# Mutating a helical minibinder against an actinomycete carrier domain

A phenylalanine on a loop, an oily ring near a cluster of charged side chains, was the most distinctive residue of this site. It belonged to our target, a carrier domain-containing protein from Actinomycetes, and facing it was a 92-residue minibinder. Every structure and binding effect here was predicted by computer, and none was measured.

The target sequence: MNERVSEPVSLRVSAEQAEADIADVLFAEVADLDGQADLRDQGMDSVRVMELVERWRSAGVENLDYPALAEDQRLTRWLAVLAELQSPTDGADVPTG

The starting binder: SSPAQRRRKFRLFRKAVKISAKLRKVAKNPDSGPEDYDEVLADFKKLKKEVEEAVKDDPDDRQLKGLAEEIKSYMDKVRDGRGAAKRRRLAQ

Computed backbone of the complex, before any changes:
Amino acid sequence: MNERVSEPVSLRVSAEQAEADIADVLFAEVADLDGQADLRDQGMDSVRVMELVERWRSAGVENLDYPALAEDQRLTRWLAVLAELQSPTDGADVPTG
Amino acid sequence: SSPAQRRRKFRLFRKAVKISAKLRKVAKNPDSGPEDYDEVLADFKKLKKEVEEAVKDDPDDRQLKGLAEEIKSYMDKVRDGRGAAKRRRLAQ
């Protein structure tokens, strides 16, 4: 088990980190994010989605792609997508960097 | 689309990401002036031209067409930021 401060035990990109990344690309604060609304109403666009895809793939979510985020751009949906992609499966590597 | 077309599309999106990040840095810096926004605008103008050429080569690609529209929107944001920076400088 790895005890690095920047890496959670089972998640490379925690929900808290994902919210911070989303707020950053939107030039917003986490408190200003509305989990119930479409992030496009807050300025999300394909460039910012692609930036997040690149960040989160680099952080270890290697199966993440643009369509997975683009199809439904609610904050709560994106957190669920990240959690699912980082979940252990039979015969899969532990989601790490 | 062909593998070469897909690779070019990826590069164009990466360029857009880098210029968008540059805009965020300029916008966050209280010392930024109109000249800093002009540099970002020039970067977007160059990218816009490249994306328009890519759209001509692959006119059915909705992602490329979307990127072209988003670059126009970014350029508007740059122009707004430039105006605000100019007003701040003049309001000494």
């Amino acid at each position: 088990m790895n005890e690095r401060v920047s890496e959670p035990v089972s998640l490379r990109v925690s929900a808290e980190q994902a919210e911070a990344d989303i707020a950053d690309v939107l030039f917003a604060e986490v408190a200003d994010l509305d989990g119930q609304a479409d992030l496009r109403d807050q300025g999300m666009d394909s460039v910012r989605v692609m930036e997040l895809v690149e960040r989160w793939r680099s952080a270890g979510v290697e199966n993440l792609d643009y369509p997975a985020l683009a199809e439904d751009q609610r904050l709560t949906r994106w957190l669920a997508v990240l959690a699912e992609l980082q979940s252990p499966t039979d015969g899969a590597d532990v989601p790490t960097g | 689309s062909s593998p070469a077309q897909r690779r070019r599309k990826f590069r164009l999106f990466r360029k857009a990401v880098k210029i968008s990040a540059k805009l965020r840095k300029v916008a966050k810096n209280p010392d930024s002036g109109p000249e800093d926004y002009d540099e970002v605008l020039a970067d977007f103008k160059k990218l816009k031209k490249e994306v328009e050429e890519a759209v001509k080569d692959d006119p059915d690609d909705r992602q490329l067409k979307g990127l072209a529209e988003e670059i126009k929107s970014y350029m508007d944001k740059v122009r707004d930021g430039r105006g605000a920076a100019k007003r701040r400088r003049l309001a000494q």

At the start, the binder's first helix laid F13, A16 and V17 across the target's S46, V47, M50 and E51. On the same helix, R14, R24 and K28 formed salt bridges with the target's E54, E51 and D24, respectively, and K28 also leaned on that loop phenylalanine, F27. From the binder's third helix, E70 and Y74 made hydrogen bonds along the target's stretch from D45 to R48.

All mutations were in the binder. Each mutant was built from the best design so far, which I'll call the baseline, and compared with it.

## 1. Positions 14 and 17

Basically, R to N at position 14, together with V to N at position 17, pushed predicted binding downward. On the first helix, R14 had paired with the target's E54, while V17 had nestled against its V47, M50 and E51. The mutant could not be placed reliably. Losing a charge and making a greasy contact polar could both have hurt, so we kept the baseline.

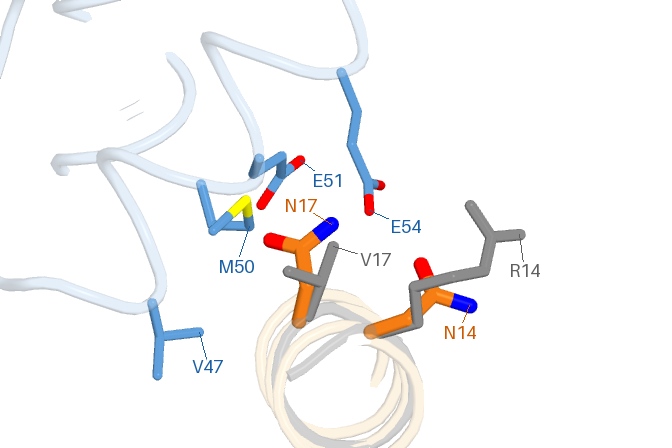
R to N at position 14 and V to N at position 17, overlaid on the earlier pose near target V47, M50, E51 and E54, with old side chains gray, new ones orange and target residues blue. These views use one predicted model apiece and draw its polar contacts as dashes; the discussion ignores those that don't recur across predictions.

## 2. Position 67

What happened to predicted binding with L to F at position 67 was that it went down. This third-helix leucine had only grazed the target's V47, and with phenylalanine no dependable pose emerged. So light a contact explained little, though the rigid ring may have fitted poorly within the binder itself.

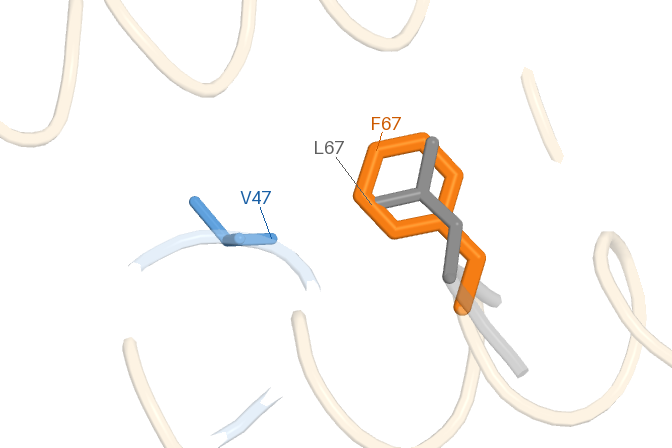
L to F at position 67, beside target V47.

## 3. Position 10

Under F to L at position 10, modelled binding to the target was essentially unaffected. The phenylalanine, early in the first helix, had brushed the target's E54, and the leucine brushed M50 instead. Apparently neither contributed much at this edge of the interface, and F10 stayed.

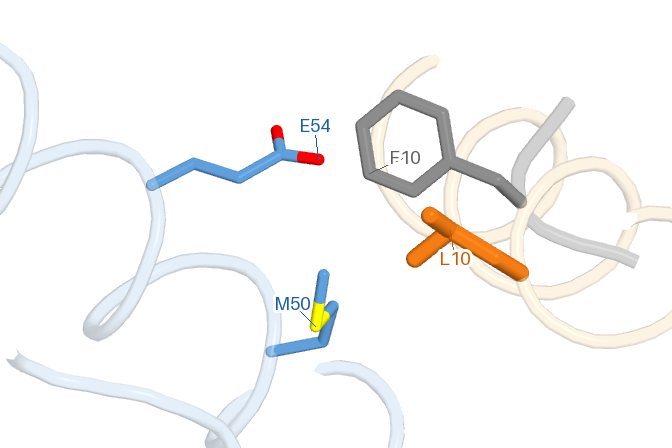
F to L at position 10, with target M50 and E54.

## 4. Positions 28 and 67

With K to V at position 28 and L to Q at position 67, the mutant's affinity was estimated to be lower than the baseline's. K28 had reached the target's D24 and F27, while L67 had skimmed its V47. The mutant's placement was uncertain. Valine could not supply a salt bridge, and glutamine made an oily position polar, but their effects could not be separated.

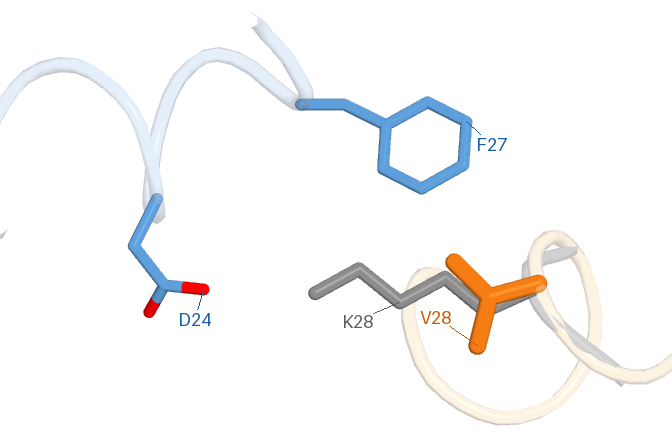
K to V at position 28, overlaid on the earlier pose near target D24 and F27.

## 5. Position 17

The mutant with V to H at position 17 was predicted to bind less avidly than the baseline. Valine had sat against the target's V47, M50 and E51, whereas histidine gave no trustworthy complex. As with the earlier asparagine, a polar side chain was probably a poor match for this largely hydrophobic patch.

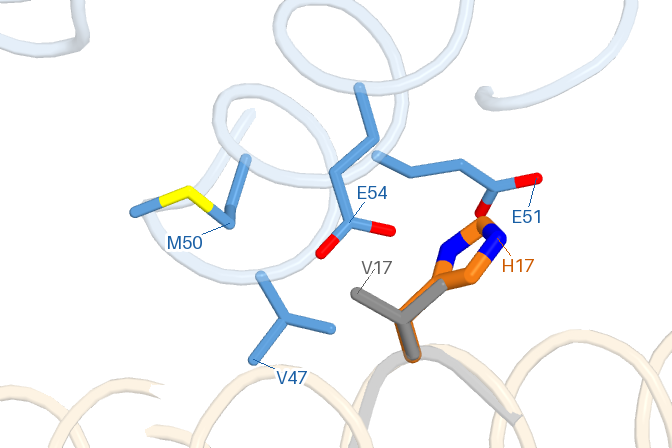
V to H at position 17, overlaid on the earlier pose near target V47, M50, E51 and E54.

## 6. Positions 24 and 70

R to W at position 24, combined with E to S at position 70, pushed computed binding downward. R24 had lain against the target's V25 and paired with its E51. E70 had hydrogen-bonded to the target's S46 and the backbone there and at V47. No pose was convincing, perhaps because tryptophan lacked the charge, serine lacked the reach, or both.

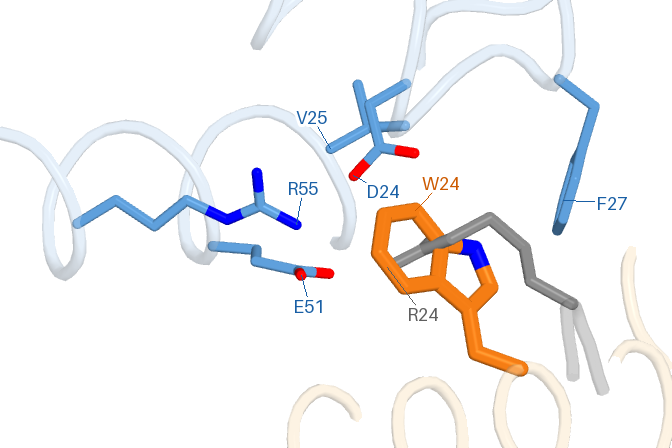
R to W at position 24, with target D24, V25, F27, E51 and R55.

## 7. Position 20

What happened with S to L at position 20 was that predicted binding went up, by a lot. Serine, on the first helix, had hardly reached the target's V47 and R48. Leucine settled against its F27 and R48, presumably filling an underused space with hydrophobic surface.

The neighbours adjusted too. The binder's L23 and K77 now met the target's F27, and F13 traded contact with the target's S46 for V47, although E70 lost its hydrogen bond to the V47 backbone. This mutant became the baseline.

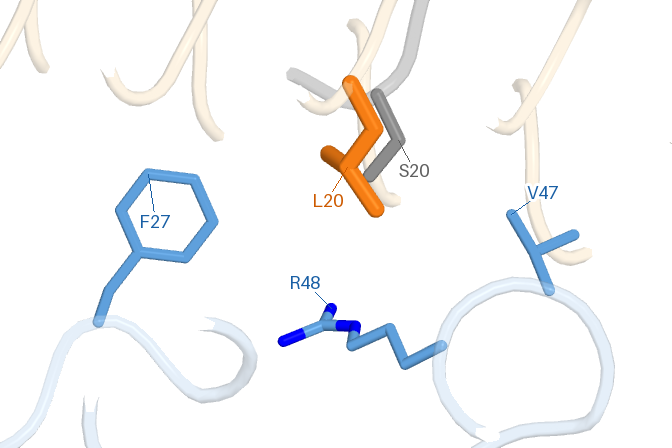
S to L at position 20, with target F27, V47 and R48.

## 8. Positions 14 and 23

Under R to M at position 14 and L to F at position 23, modelled binding was worse. Methionine still rested on the target's E54, but without arginine's salt bridge. The binder's new F23 touched the target's F27, as leucine had, yet L20 and K77 lost touch with that ring. Either the missing charge or crowding could have been responsible, and neither mutation was kept.

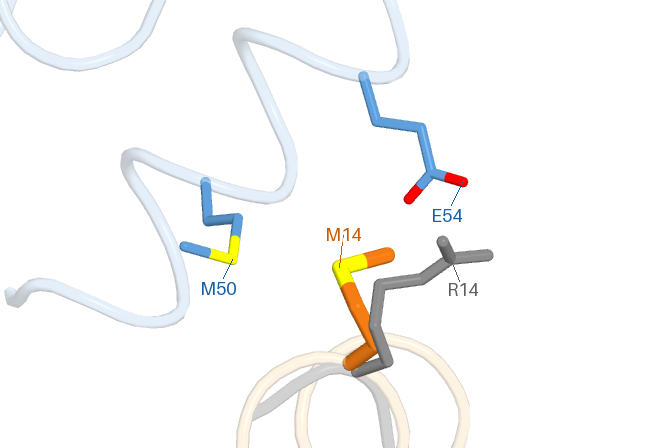
R to M at position 14, with target M50 and E54.

## 9. Position 16

For A to W at position 16, affinity was estimated to be far lower than the baseline's. Alanine's methyl group had fitted directly against the target's V47, and the tryptophan mutant found no credible pose. Most likely the first helix lay too close to the target to admit a large ring.

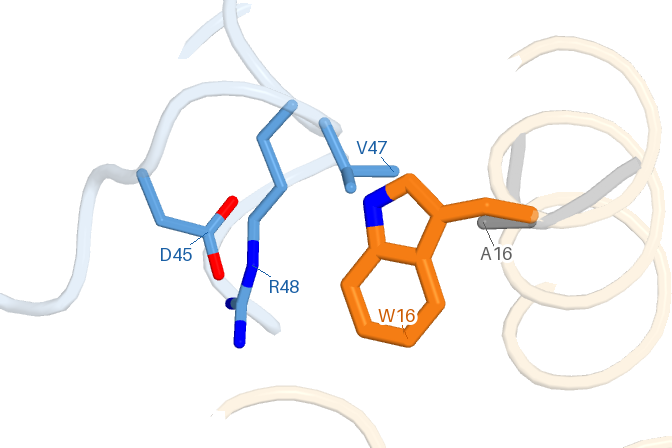
A to W at position 16, overlaid on the earlier pose near target D45, V47 and R48.

## 10. Position 21

The mutant with A to Y at position 21 was expected to bind much less avidly than the baseline. This first-helix alanine had made only glancing contact with the target's E51, yet tyrosine left the complex poorly defined. That contact alone did not explain the loss, although a lack of room was plausible.

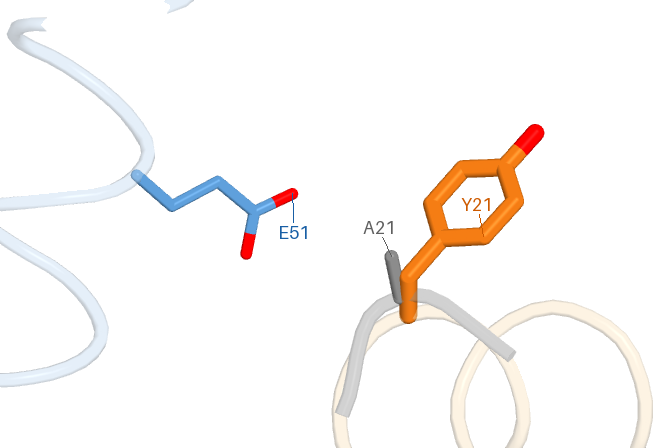
A to Y at position 21, beside target E51.

## 11. Position 20

Basically, L to H at position 20 pushed predicted binding downward. Histidine stayed against the target's R48 and even hydrogen-bonded to it, but gave up leucine's contact with F27. The binder's A27 picked up that ring, while its K77 left it and sat near the target's like-charged R48. The hydrogen bond seemed a poor trade for hydrophobic packing, so leucine remained.

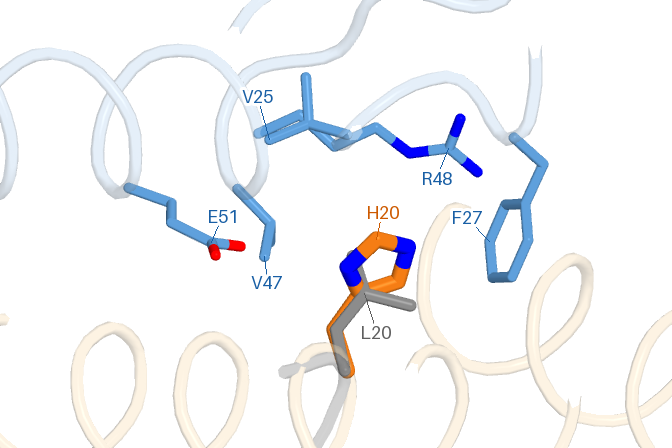
L to H at position 20, with target V25, F27, V47, R48 and E51.

## 12. Position 70

What happened with E to R at position 70 was that computed binding fell steeply. You might have expected arginine to help, since this third-helix glutamate sat near the target's negative D45. But glutamate also accepted hydrogen bonds from the target's S46, side chain and backbone alike, a role that arginine, a donor, could not fill. That probably explained why the mutant had no reliable pose.

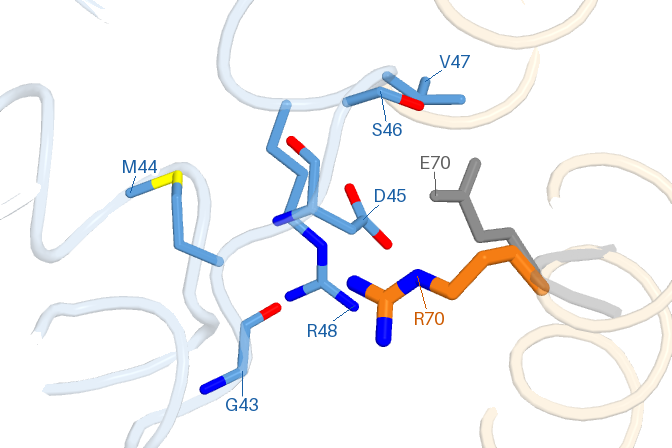
E to R at position 70, overlaid on the earlier pose near target G43, M44, D45, S46, V47 and R48.

## 13. Positions 2 and 77

Under S to T at position 2 and K to M at position 77, predicted binding was far better. Position 2, in a loop, made no lasting target contact with either residue. On the third helix, methionine lay against the target's F27 as lysine had, and the binder's R24 gained a hydrogen bond to the backbone of the target's D24.

An uncharged, flexible side chain plausibly suited the ring better, especially with the target's positive R48 nearby. Neither mutation was tested alone, however, and both went into the new baseline.

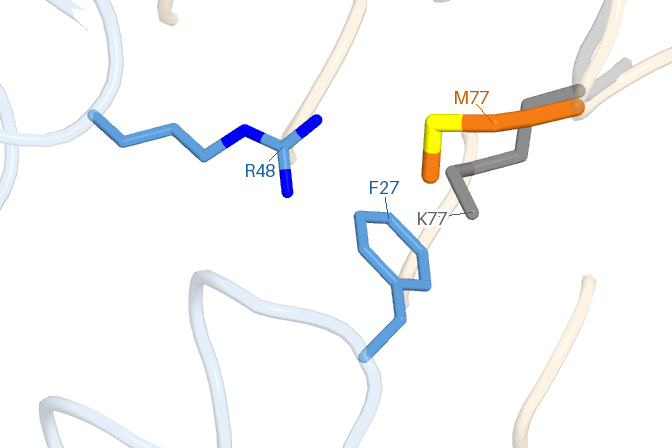
K to M at position 77, with target F27 and R48.

## 14. Position 24

With R to V at position 24, estimated affinity was far below the baseline's. By now arginine lay along the target's D24, V25 and F27, formed salt bridges with D24 and E51, and bonded to the D24 backbone. Valine kept only F27, and the pose shifted.

The binder's F10, R14 and A21 found new contacts with the target's E54, E51 and F27, respectively. But A16 and V17 came off the target's V47, and V17 also left M50. Arginine had apparently held the helix in register.

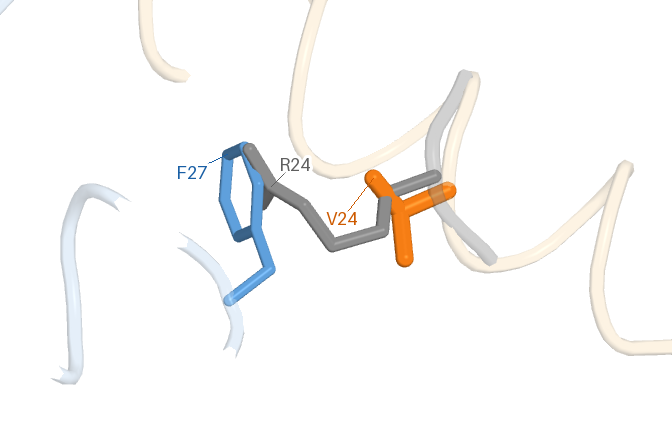
R to V at position 24 beside target F27, with the old binder overlaid on the new pose.

## 15. Positions 67 and 70

The mutant with L to D at position 67 and E to F at position 70 was predicted to bind far less avidly than the baseline. Its position on the target was unresolved. Aspartate put a charge where leucine had grazed the target's V47, and phenylalanine could not reproduce glutamate's hydrogen bonds to S46. Either might have unseated the third helix.

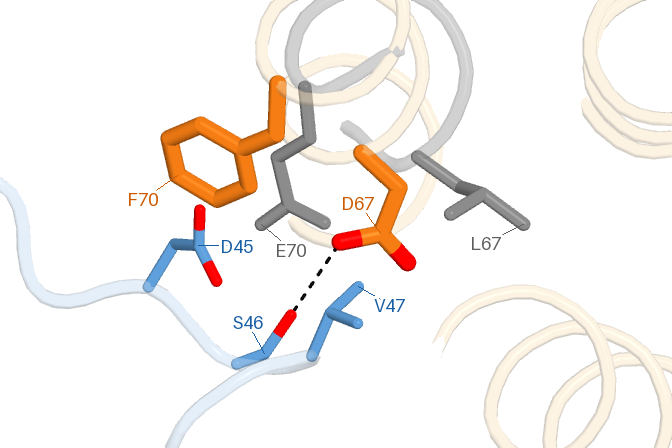
L to D at position 67 and E to F at position 70, with target D45, S46 and V47.

## 16. Position 74

Y to F at position 74 pushed modelled binding sharply downward. The ring, on the third helix, still rested against the target's D45 and V47, but the hydrogen bond to D45 vanished with the hydroxyl. Since so little else changed, that bond looked important, and tyrosine stayed.

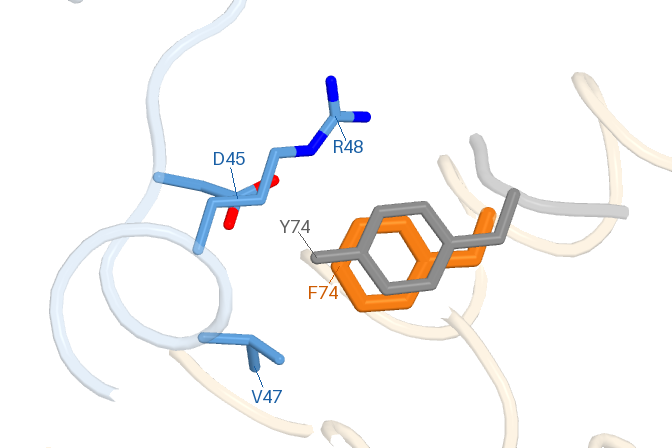
Y to F at position 74, with target D45, V47 and R48.

## 17. Position 24

What happened with R to M at position 24 was that predicted binding dropped a long way. Methionine preserved the packing against the target's D24, V25 and F27, but lost the salt bridges and backbone hydrogen bond. The binder's V17 also slipped off the target's V47. Arginine's charged tip appeared to be worth having, even near the target's positive R55.

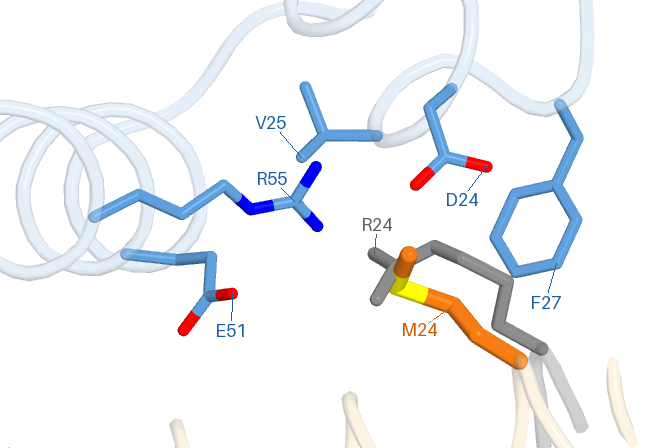
R to M at position 24, with target D24, V25, F27, E51 and R55.

## 18. Positions 21 and 23

Under A to G at position 21 and L to W at position 23, computed binding was worse. Glycine lost alanine's faint touch on the target's E51, while tryptophan kept contact with F27. The binder's L20 swapped the target's F27 and R48 for V47, its V17 left V47, and its F10 gained M50. Tryptophan may have displaced L20, or glycine may have loosened the helix.

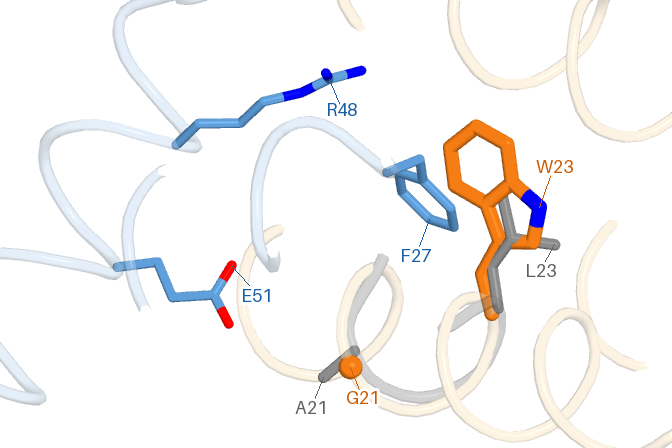
A to G at position 21 and L to W at position 23, with target F27, R48 and E51.

## 19. Positions 20 and 24

For L to E at position 20 with R to K at position 24, affinity was estimated to be far lower than the baseline's, and no pose could be trusted. Glutamate placed a charge where leucine had met the target's F27 and R48. Lysine stayed positive but lacked arginine's broad hydrogen-bonding tip for the target's D24 and E51. This pairing could not tell us whether lysine alone would have served.

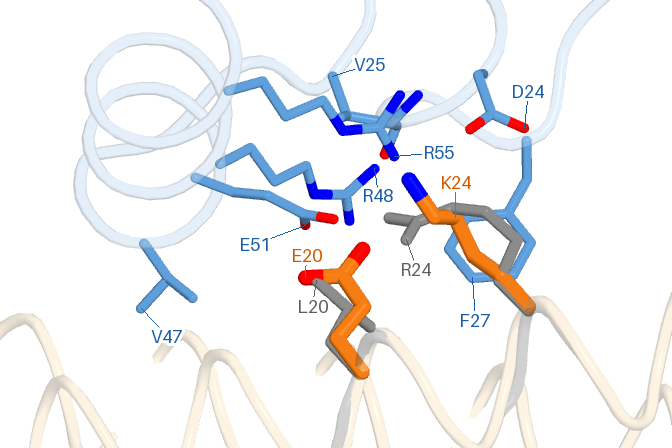
L to E at position 20 and R to K at position 24, overlaid on the earlier pose near target D24, V25, F27, V47, R48, E51 and R55.

## What the target wanted

The best design was mutant 13, carrying S to T at position 2, S to L at position 20 and K to M at position 77. It was predicted to bind far better than the starting design, with a confidently modelled interface.

Its sequence: STPAQRRRKFRLFRKAVKILAKLRKVAKNPDSGPEDYDEVLADFKKLKKEVEEAVKDDPDDRQLKGLAEEIKSYMDMVRDGRGAAKRRRLAQ

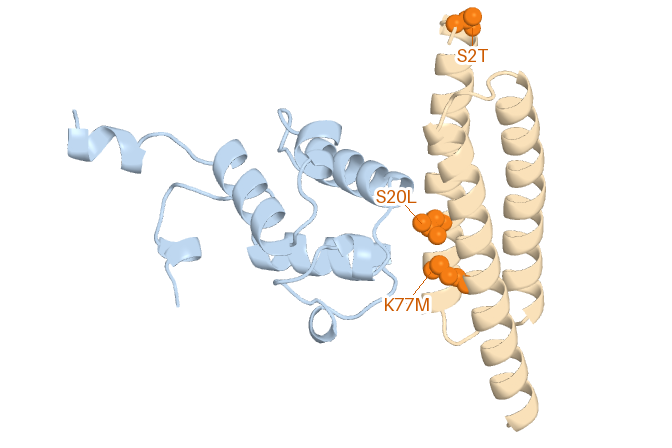
The final complex, with the target pale blue, the binder pale orange and side chains that differ from the start as orange spheres.

The predictions favored hydrophobic side chains around the target's F27: leucine at binder position 20, joined by L23 and M77. Over the target's V47 and M50, they favored a close fit, with a small residue at binder position 16 and a compact, nonpolar one at 17, alongside F13.

Around those patches, they favored specific polar partners: the binder's R24 for the target's D24 and E51, Y74 with its hydroxyl for D45, and E70 for S46. The binder's R14 and K28 supplied salt bridges to the target's E54 and D24, though neither was mutated alone.

The things to avoid, by these predictions, were large rings at binder positions 16, 21 and 67, polar residues at 17 and 20, and replacements that kept the packing at 24 or 74 but discarded the polar bonds.